The target is tRNA 2-thiouridine synthesizing protein A: MTTLDCRGMLCPLPVIKLAQAFPALAVGDSIAVLADDPAAATDIPAWCRMREQELVSAEDGRYVVRKLS

The starting binder is a nanobody, numbered sequentially along its chain: QLQLVESGGGLVQAGGSMRLSCAASGSLSGYVVGWHRQAPGKQRELVAAIAGGGTGYDDSVKGRFTISRDNTKNTVYLQMNSLKVEDTAVYYCARDDDGSYYLDYWGQGTQVTVSS

Predicted starting complex, target first:
């Protein structure tokens, strides 16, 4: 599983880095994002809903996103 | 068709300051806008970005660069202070398409050269 370490970054940087890495994933693959900006708890789930991708987990600043399409 | 035009680059001594502008032919309000740079022989890298909820910076420029937006002028700025020779690059602005955070629209770039 690919992991993006975005700790110490403020939004929107973690979401941009997720979006930049996402096209290289195959459908069914997951990527983890580590983010300690409190705004990521809102912004990463919102991005997943908007892009219609699965937010598998969101705990303790670790967001696992699975590519559905 | 949206066009982005960077300006404000040039030659500056190390320790100096410079402000880049990214003028858009359409709205930047509500979009994600990022500044990237590409140094000779290196990959293009995101250095700063602004969205509706805030701003973020790469560690290499944090505390030295400031991104800002003037929605009435459809313009995004990059204020660069305490410039280093390592900041020498072509600087590009980019905007996302539809809130996707995919930065699909790019300018042609402006050269920033920092001399020692």

Every structure and binding outcome described here comes from computational prediction rather than measurement.

For I50T+Y57S+L103P, the call is far worse predicted binding than the starting design. Binder Ile50 and Tyr57, in CDR2, originally graze target Pro12 and Leu13 respectively, while Leu103 in CDR3 rests against target Ile16. The mutant cannot be placed reliably on the target. All three edits remove nonpolar surface, and proline also constrains the backbone, so any of them could contribute.

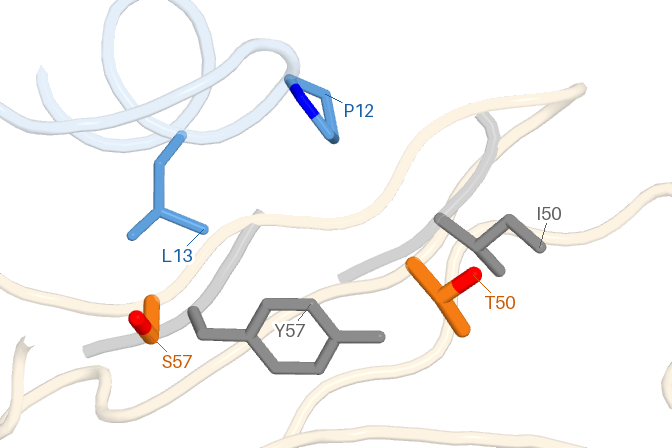
Y57S and I50T are shown near target Pro12 and Leu13, with old side chains gray, new ones orange and target residues blue. Dashes in these pictures mark polar contacts in a single prediction; the text goes by what most predictions agree on, which may be fewer bonds.

T55I+Y57K+Y101N is annotated as strongly reducing predicted affinity relative to the start. Binder Thr55 and Tyr57 make only light contact, whereas Tyr101 in CDR3 lies against a hydrophobic patch of target Pro12, Val15, Ile16 and Trp47. A short, polar asparagine is poorly suited to covering that patch, which may explain why no convincing complex emerges.

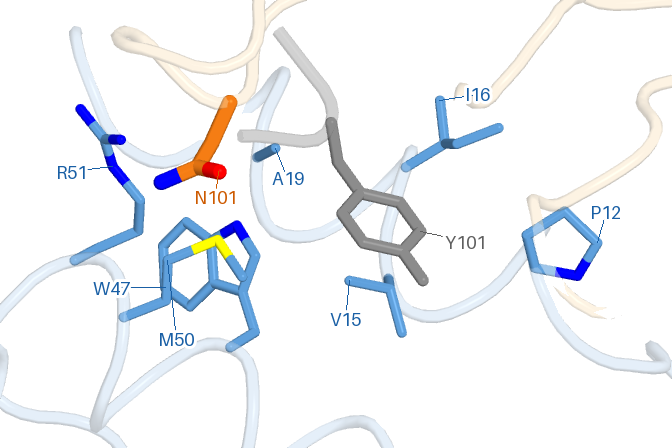
Y101N is overlaid on the earlier pose, near target Pro12, Val15, Ile16 and Trp47.

In the model, D98N+Y101K renders the binder far less sticky toward the target. Binder Asp98 in CDR3 has no consistent target contact, so suspicion falls on the loss of Tyr101. Lysine would bring a charge into the nonpolar patch the ring covered. The mutant has no dependable binding orientation, and the start remains the running best.

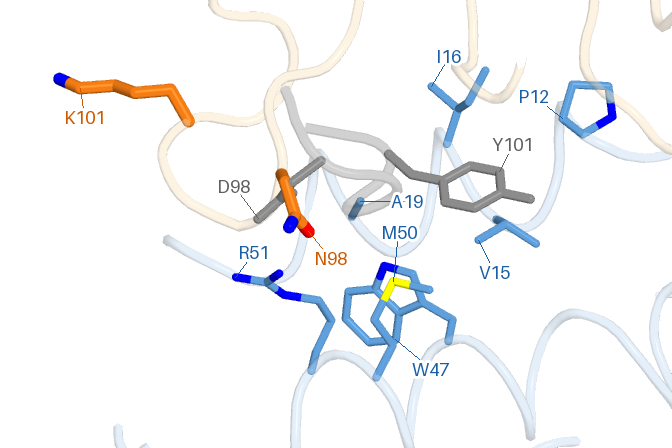
Y101K and D98N are overlaid on the earlier pose, with target Pro12, Val15, Ile16 and Trp47.

With T55A+D97T, predicted affinity is flagged as sharply up, and this mutant becomes the running best. Binder Ala55 in CDR2 brushes target Leu10, Cys11 and Pro12 just as threonine did, and position 97 in CDR3 has no lasting contact before or after. The gains appear elsewhere, as binder Val32 meets target Pro12 and binder Tyr102 meets target Gln20. Removing a hydroxyl or a charge may let the loops settle differently, but the edited residues' own contacts do not explain the gain.

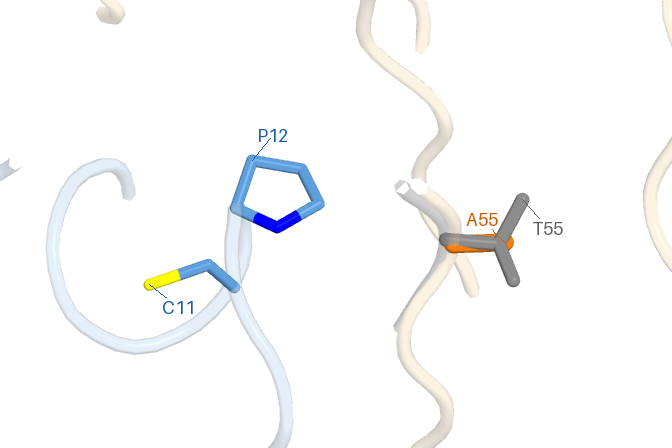
T55A is shown beside target Cys11 and Pro12.

The effect of G56S+Y101S on the new running best is a much looser predicted hold on the target. Binder Gly56 in CDR2 skims target Leu10 through Leu13, where an added side chain may not fit. Serine at 101 meanwhile gives up the ring that covered the hydrophobic patch. Either edit could account for the lack of a well-defined complex.

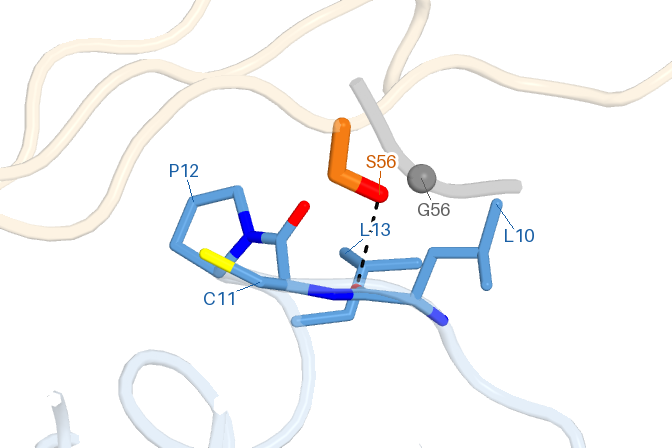
G56S is shown beside target Leu10, Cys11, Pro12 and Leu13.

Evaluated for predicted binding, A49F+G56F+G99I is strongly unfavorable. All three edits enlarge small binder residues that lightly touch the target: Ala49 in CDR2 near Pro12, Leu13 and Ile16, Gly56 along the loop around Cys11, and Gly99 in CDR3 near Met50. Crowding is a reasonable inference, although there is no reliable structure of the bound mutant to confirm it.

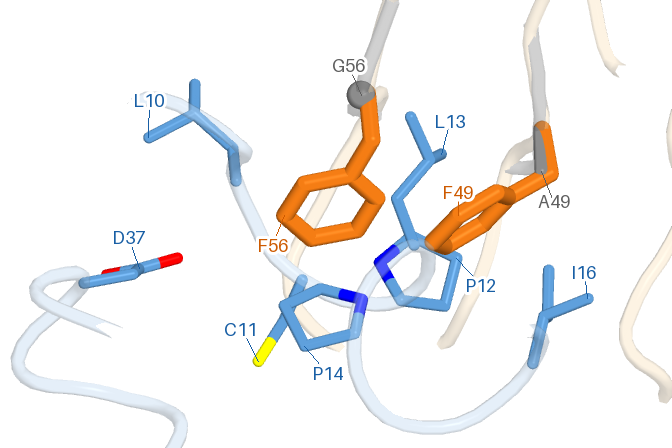
A49F and G56F are overlaid on the earlier pose, near target Leu10 through Pro14 and Ile16.

For D58Y+Y102R, the computed call is worse binding. In CDR2, binder Tyr58 settles against target Met9, where aspartate only grazed Leu13. In CDR3, Tyr102 lay across target Ala19, Gln20 and Pro23; arginine keeps Ala19 and makes a backbone hydrogen bond with Gln20, but loses Pro23 and sits near target Arg51. Repulsion between these positive charges may outweigh the added contacts.

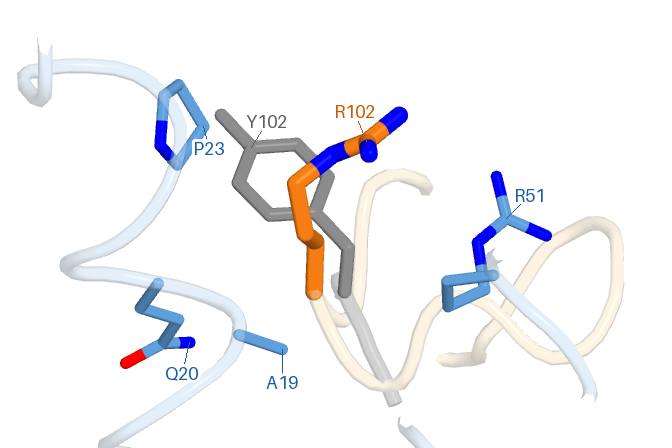
Y102R is shown with target Ala19, Gln20, Pro23 and Arg51.

The predicted annotation for G56D+Y101I is strongly affinity-reducing. Isoleucine keeps binder position 101 hydrophobic, but its branched shape may not reach from target Pro12 to Trp47 as the ring does. Aspartate at 56 also adds bulk and charge beside a largely nonpolar target loop, so the loss of a credible complex cannot be assigned to isoleucine alone.

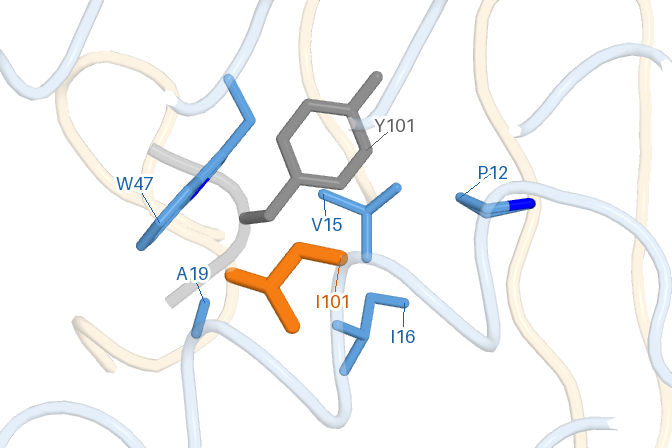
Y101I is overlaid on the earlier pose, near target Pro12, Val15, Ile16 and Trp47.

G56A+D58E+Y101A is expected to leave the binder much less sticky. The CDR2 edits are chemically modest, adding one carbon each at positions that skirt target Leu13. Alanine at 101, however, removes nearly the whole side chain from the hydrophobic patch, making it a likely contributor to the mutant's uncertain placement.

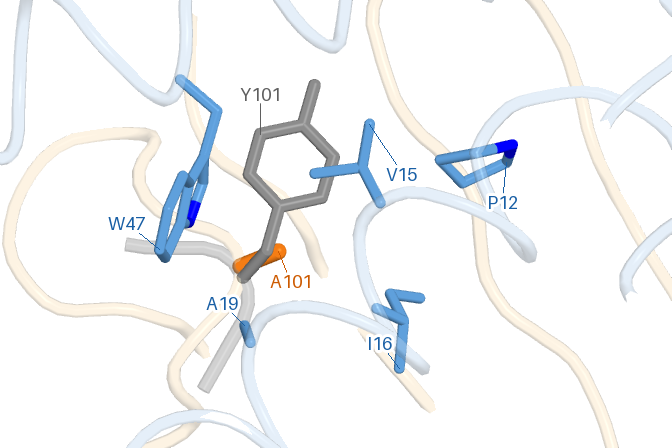
Y101A is shown with target Pro12, Val15, Ile16, Ala19 and Trp47.

For A51F+A55T, the flag on predicted affinity points down. Binder Phe51 in CDR2 leans on target Pro12 as alanine did, gaining no new partner for its extra bulk. The restored Thr55 keeps the same faint contacts with target Leu10, Cys11 and Pro12. The decline fits a preference for small residues here, though the contacts themselves offer no explanation.

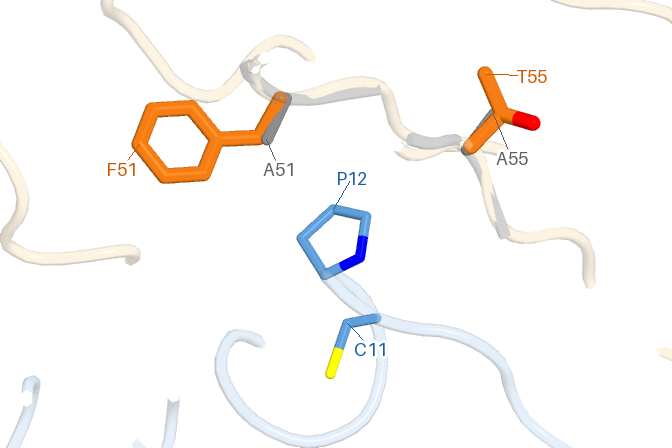
A55T and A51F are shown beside target Cys11 and Pro12.

G54L+A55T greatly loosens the binder's modelled hold. Binder Gly54 in CDR2 lies at the edge of target Cys11 and Pro12, and the mutant no longer docks convincingly. Because the preceding mutant also carries Thr55 yet keeps a defined interface, the bulk of leucine at 54 is the likelier reason for this larger loss.

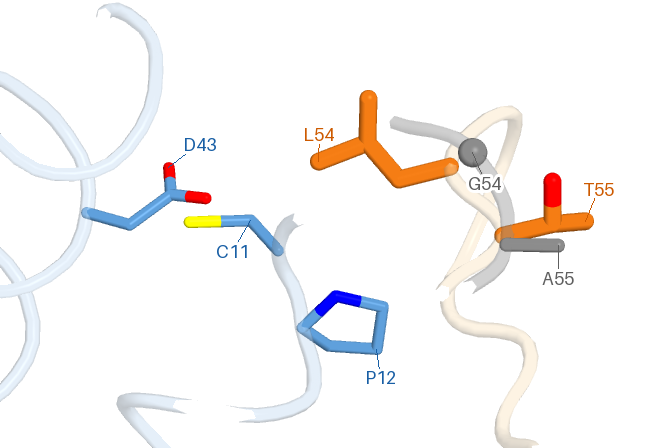
A55T and G54L are shown with target Cys11, Pro12 and Asp43.

On evaluation, G56L+Y57G+S100R is highly unfavorable for predicted binding. The CDR2 edits add bulk against the target loop and remove a ring near target Leu13. Binder Ser100 in CDR3 makes a backbone hydrogen bond with target Trp47, and arginine there might disturb this geometry or repel target Arg51. Without a trustworthy bound structure, these possibilities remain open.

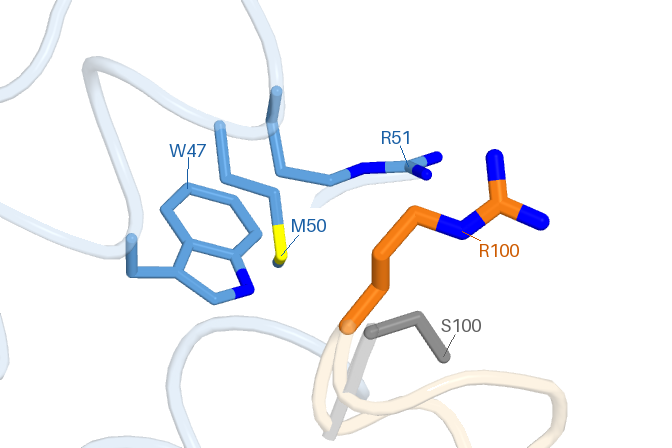
S100R is overlaid on the earlier pose, near target Trp47, Met50 and Arg51.

The call on A49M+D58M+G99I is far worse computed binding. Binder Ala49 and Asp58 both brush target Leu13, and Gly99 brushes target Met50. Larger hydrophobic residues might seem suited to such neighbors, yet no clear binding mode results. As with phenylalanine earlier, methionine may exceed the space available at position 49.

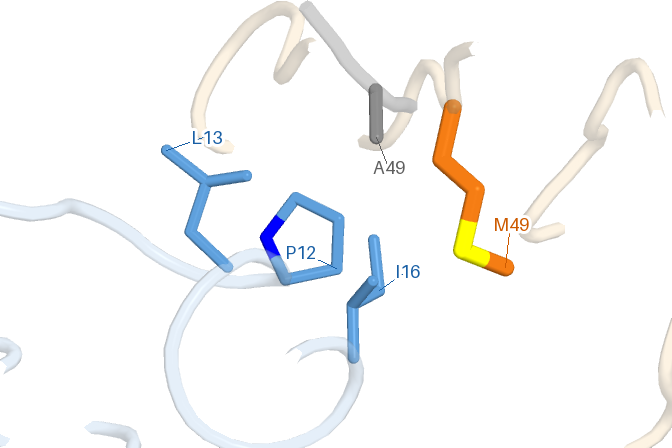
A49M is shown with target Pro12, Leu13 and Ile16.

G54A+G99R+Y102H is annotated as strongly enhancing predicted affinity, and these edits join T55A+D97T in the running best. Binder Ala54 still grazes target Pro12, though no longer Cys11, and Arg99 only brushes target Met50, as glycine did. His102 preserves the packing on target Ala19, Gln20 and Pro23 with a smaller, mostly neutral ring.

Elsewhere, binder Ala49 now sits against target Pro12 and Leu13, and the backbones of binder Tyr57 and target Leu10 form a hydrogen bond. Binder Val32 loses its contact with target Pro12, and binder Lys62 its hydrogen bond to the backbone of target Gly8. This suggests that CDR2 seats more closely on the target loop, although no single edit can be credited.

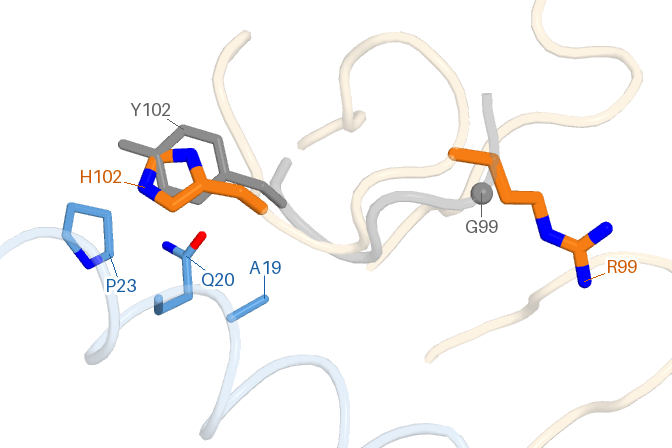
Y102H and G99R are shown with target Ala19, Gln20 and Pro23.

Against this running best, A49Y+Y57L is predicted to make the binder far less sticky. Binder Ala49 already fits against target Pro12 and Leu13, so tyrosine could push the surfaces apart. Leucine at 57 could in principle keep the backbone bond to target Leu10, but only if the chains stay aligned, and the mutant finds no reliable arrangement.

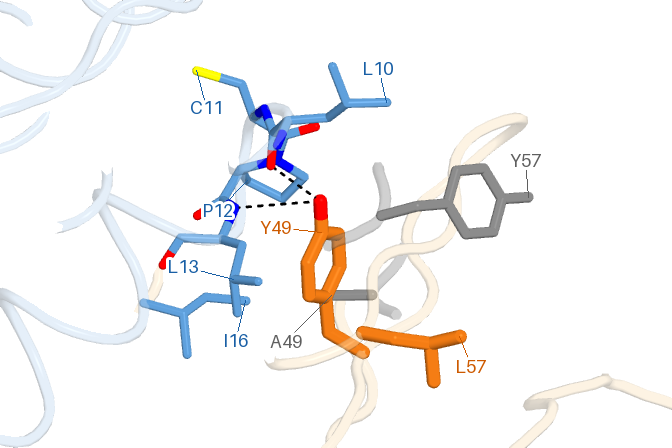
A49Y and Y57L are shown with target Leu10 through Leu13 and Ile16.

With G56M+D58W, computed affinity is flagged as steeply down. Binder Gly56 lightly touches target Leu10 through Leu13, and Asp58 skims target Gly8, Met9 and Leu13. The two flank Tyr57, so large side chains could obstruct its backbone pairing with the target, which would fit the absence of a well-defined complex.

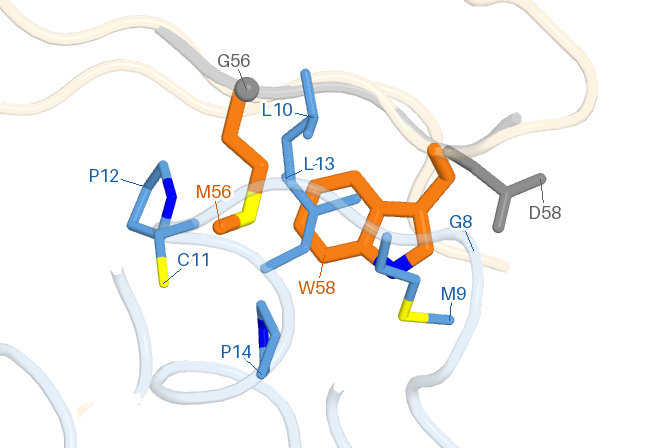
G56M and D58W are overlaid on the earlier pose, along target Gly8 through Pro14.

The best design overall carries G54A+T55A+D97T+G99R+Y102H and is predicted to bind far better than the start, with a confidently modelled interface: QLQLVESGGGLVQAGGSMRLSCAASGSLSGYVVGWHRQAPGKQRELVAAIAGGAAGYDDSVKGRFTISRDNTKNTVYLQMNSLKVEDTAVYYCARDTDRSYHLDYWGQGTQVTVSS

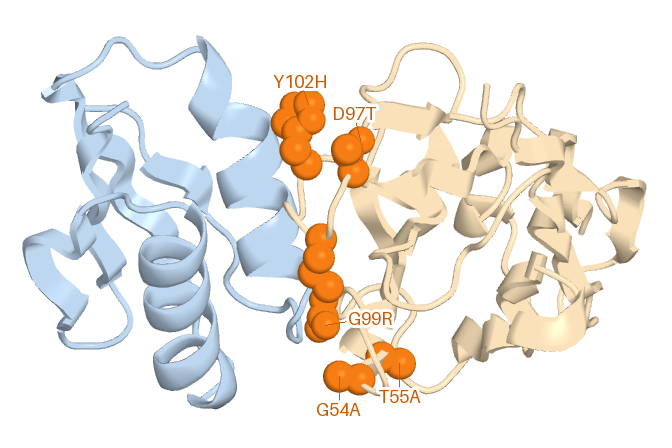
The final complex is shown with the target pale blue, the binder pale orange and side chains that differ from the start as orange spheres.

The predictions favor a binder whose CDR3 covers the target's helical surface. Binder Tyr101 spreads a broad aromatic side chain over target Pro12, Val15, Ile16, Trp47 and Met50, and every mutant replacing it fares far worse, though always alongside other edits. Beside it, Ser100 makes a backbone hydrogen bond with target Trp47, and Leu103 supplies aliphatic packing on target Ile16 and Gln20. Position 102 appears to suit a neutral ring, histidine or tyrosine, over target Ala19, Gln20 and Pro23. Binder Val32 adds nonpolar contact with target Ile16, as framework Leu46 does with Leu13 and Ile16.

Along the target loop from Gly8 to Pro12, the predictions favor close approach by small residues: alanine at binder positions 49, 51, 54 and 55, and glycine at 56. Binder Tyr57 and Asp59 pair their backbones with target Leu10 and Gly8 respectively, while binder Lys62 rests on Leu10. Since all edits come in combinations, these preferences are inferences. They argue against adding bulk to this face of CDR2, removing the rings at 57 and 101, or placing a positive charge at 102 near target Arg51.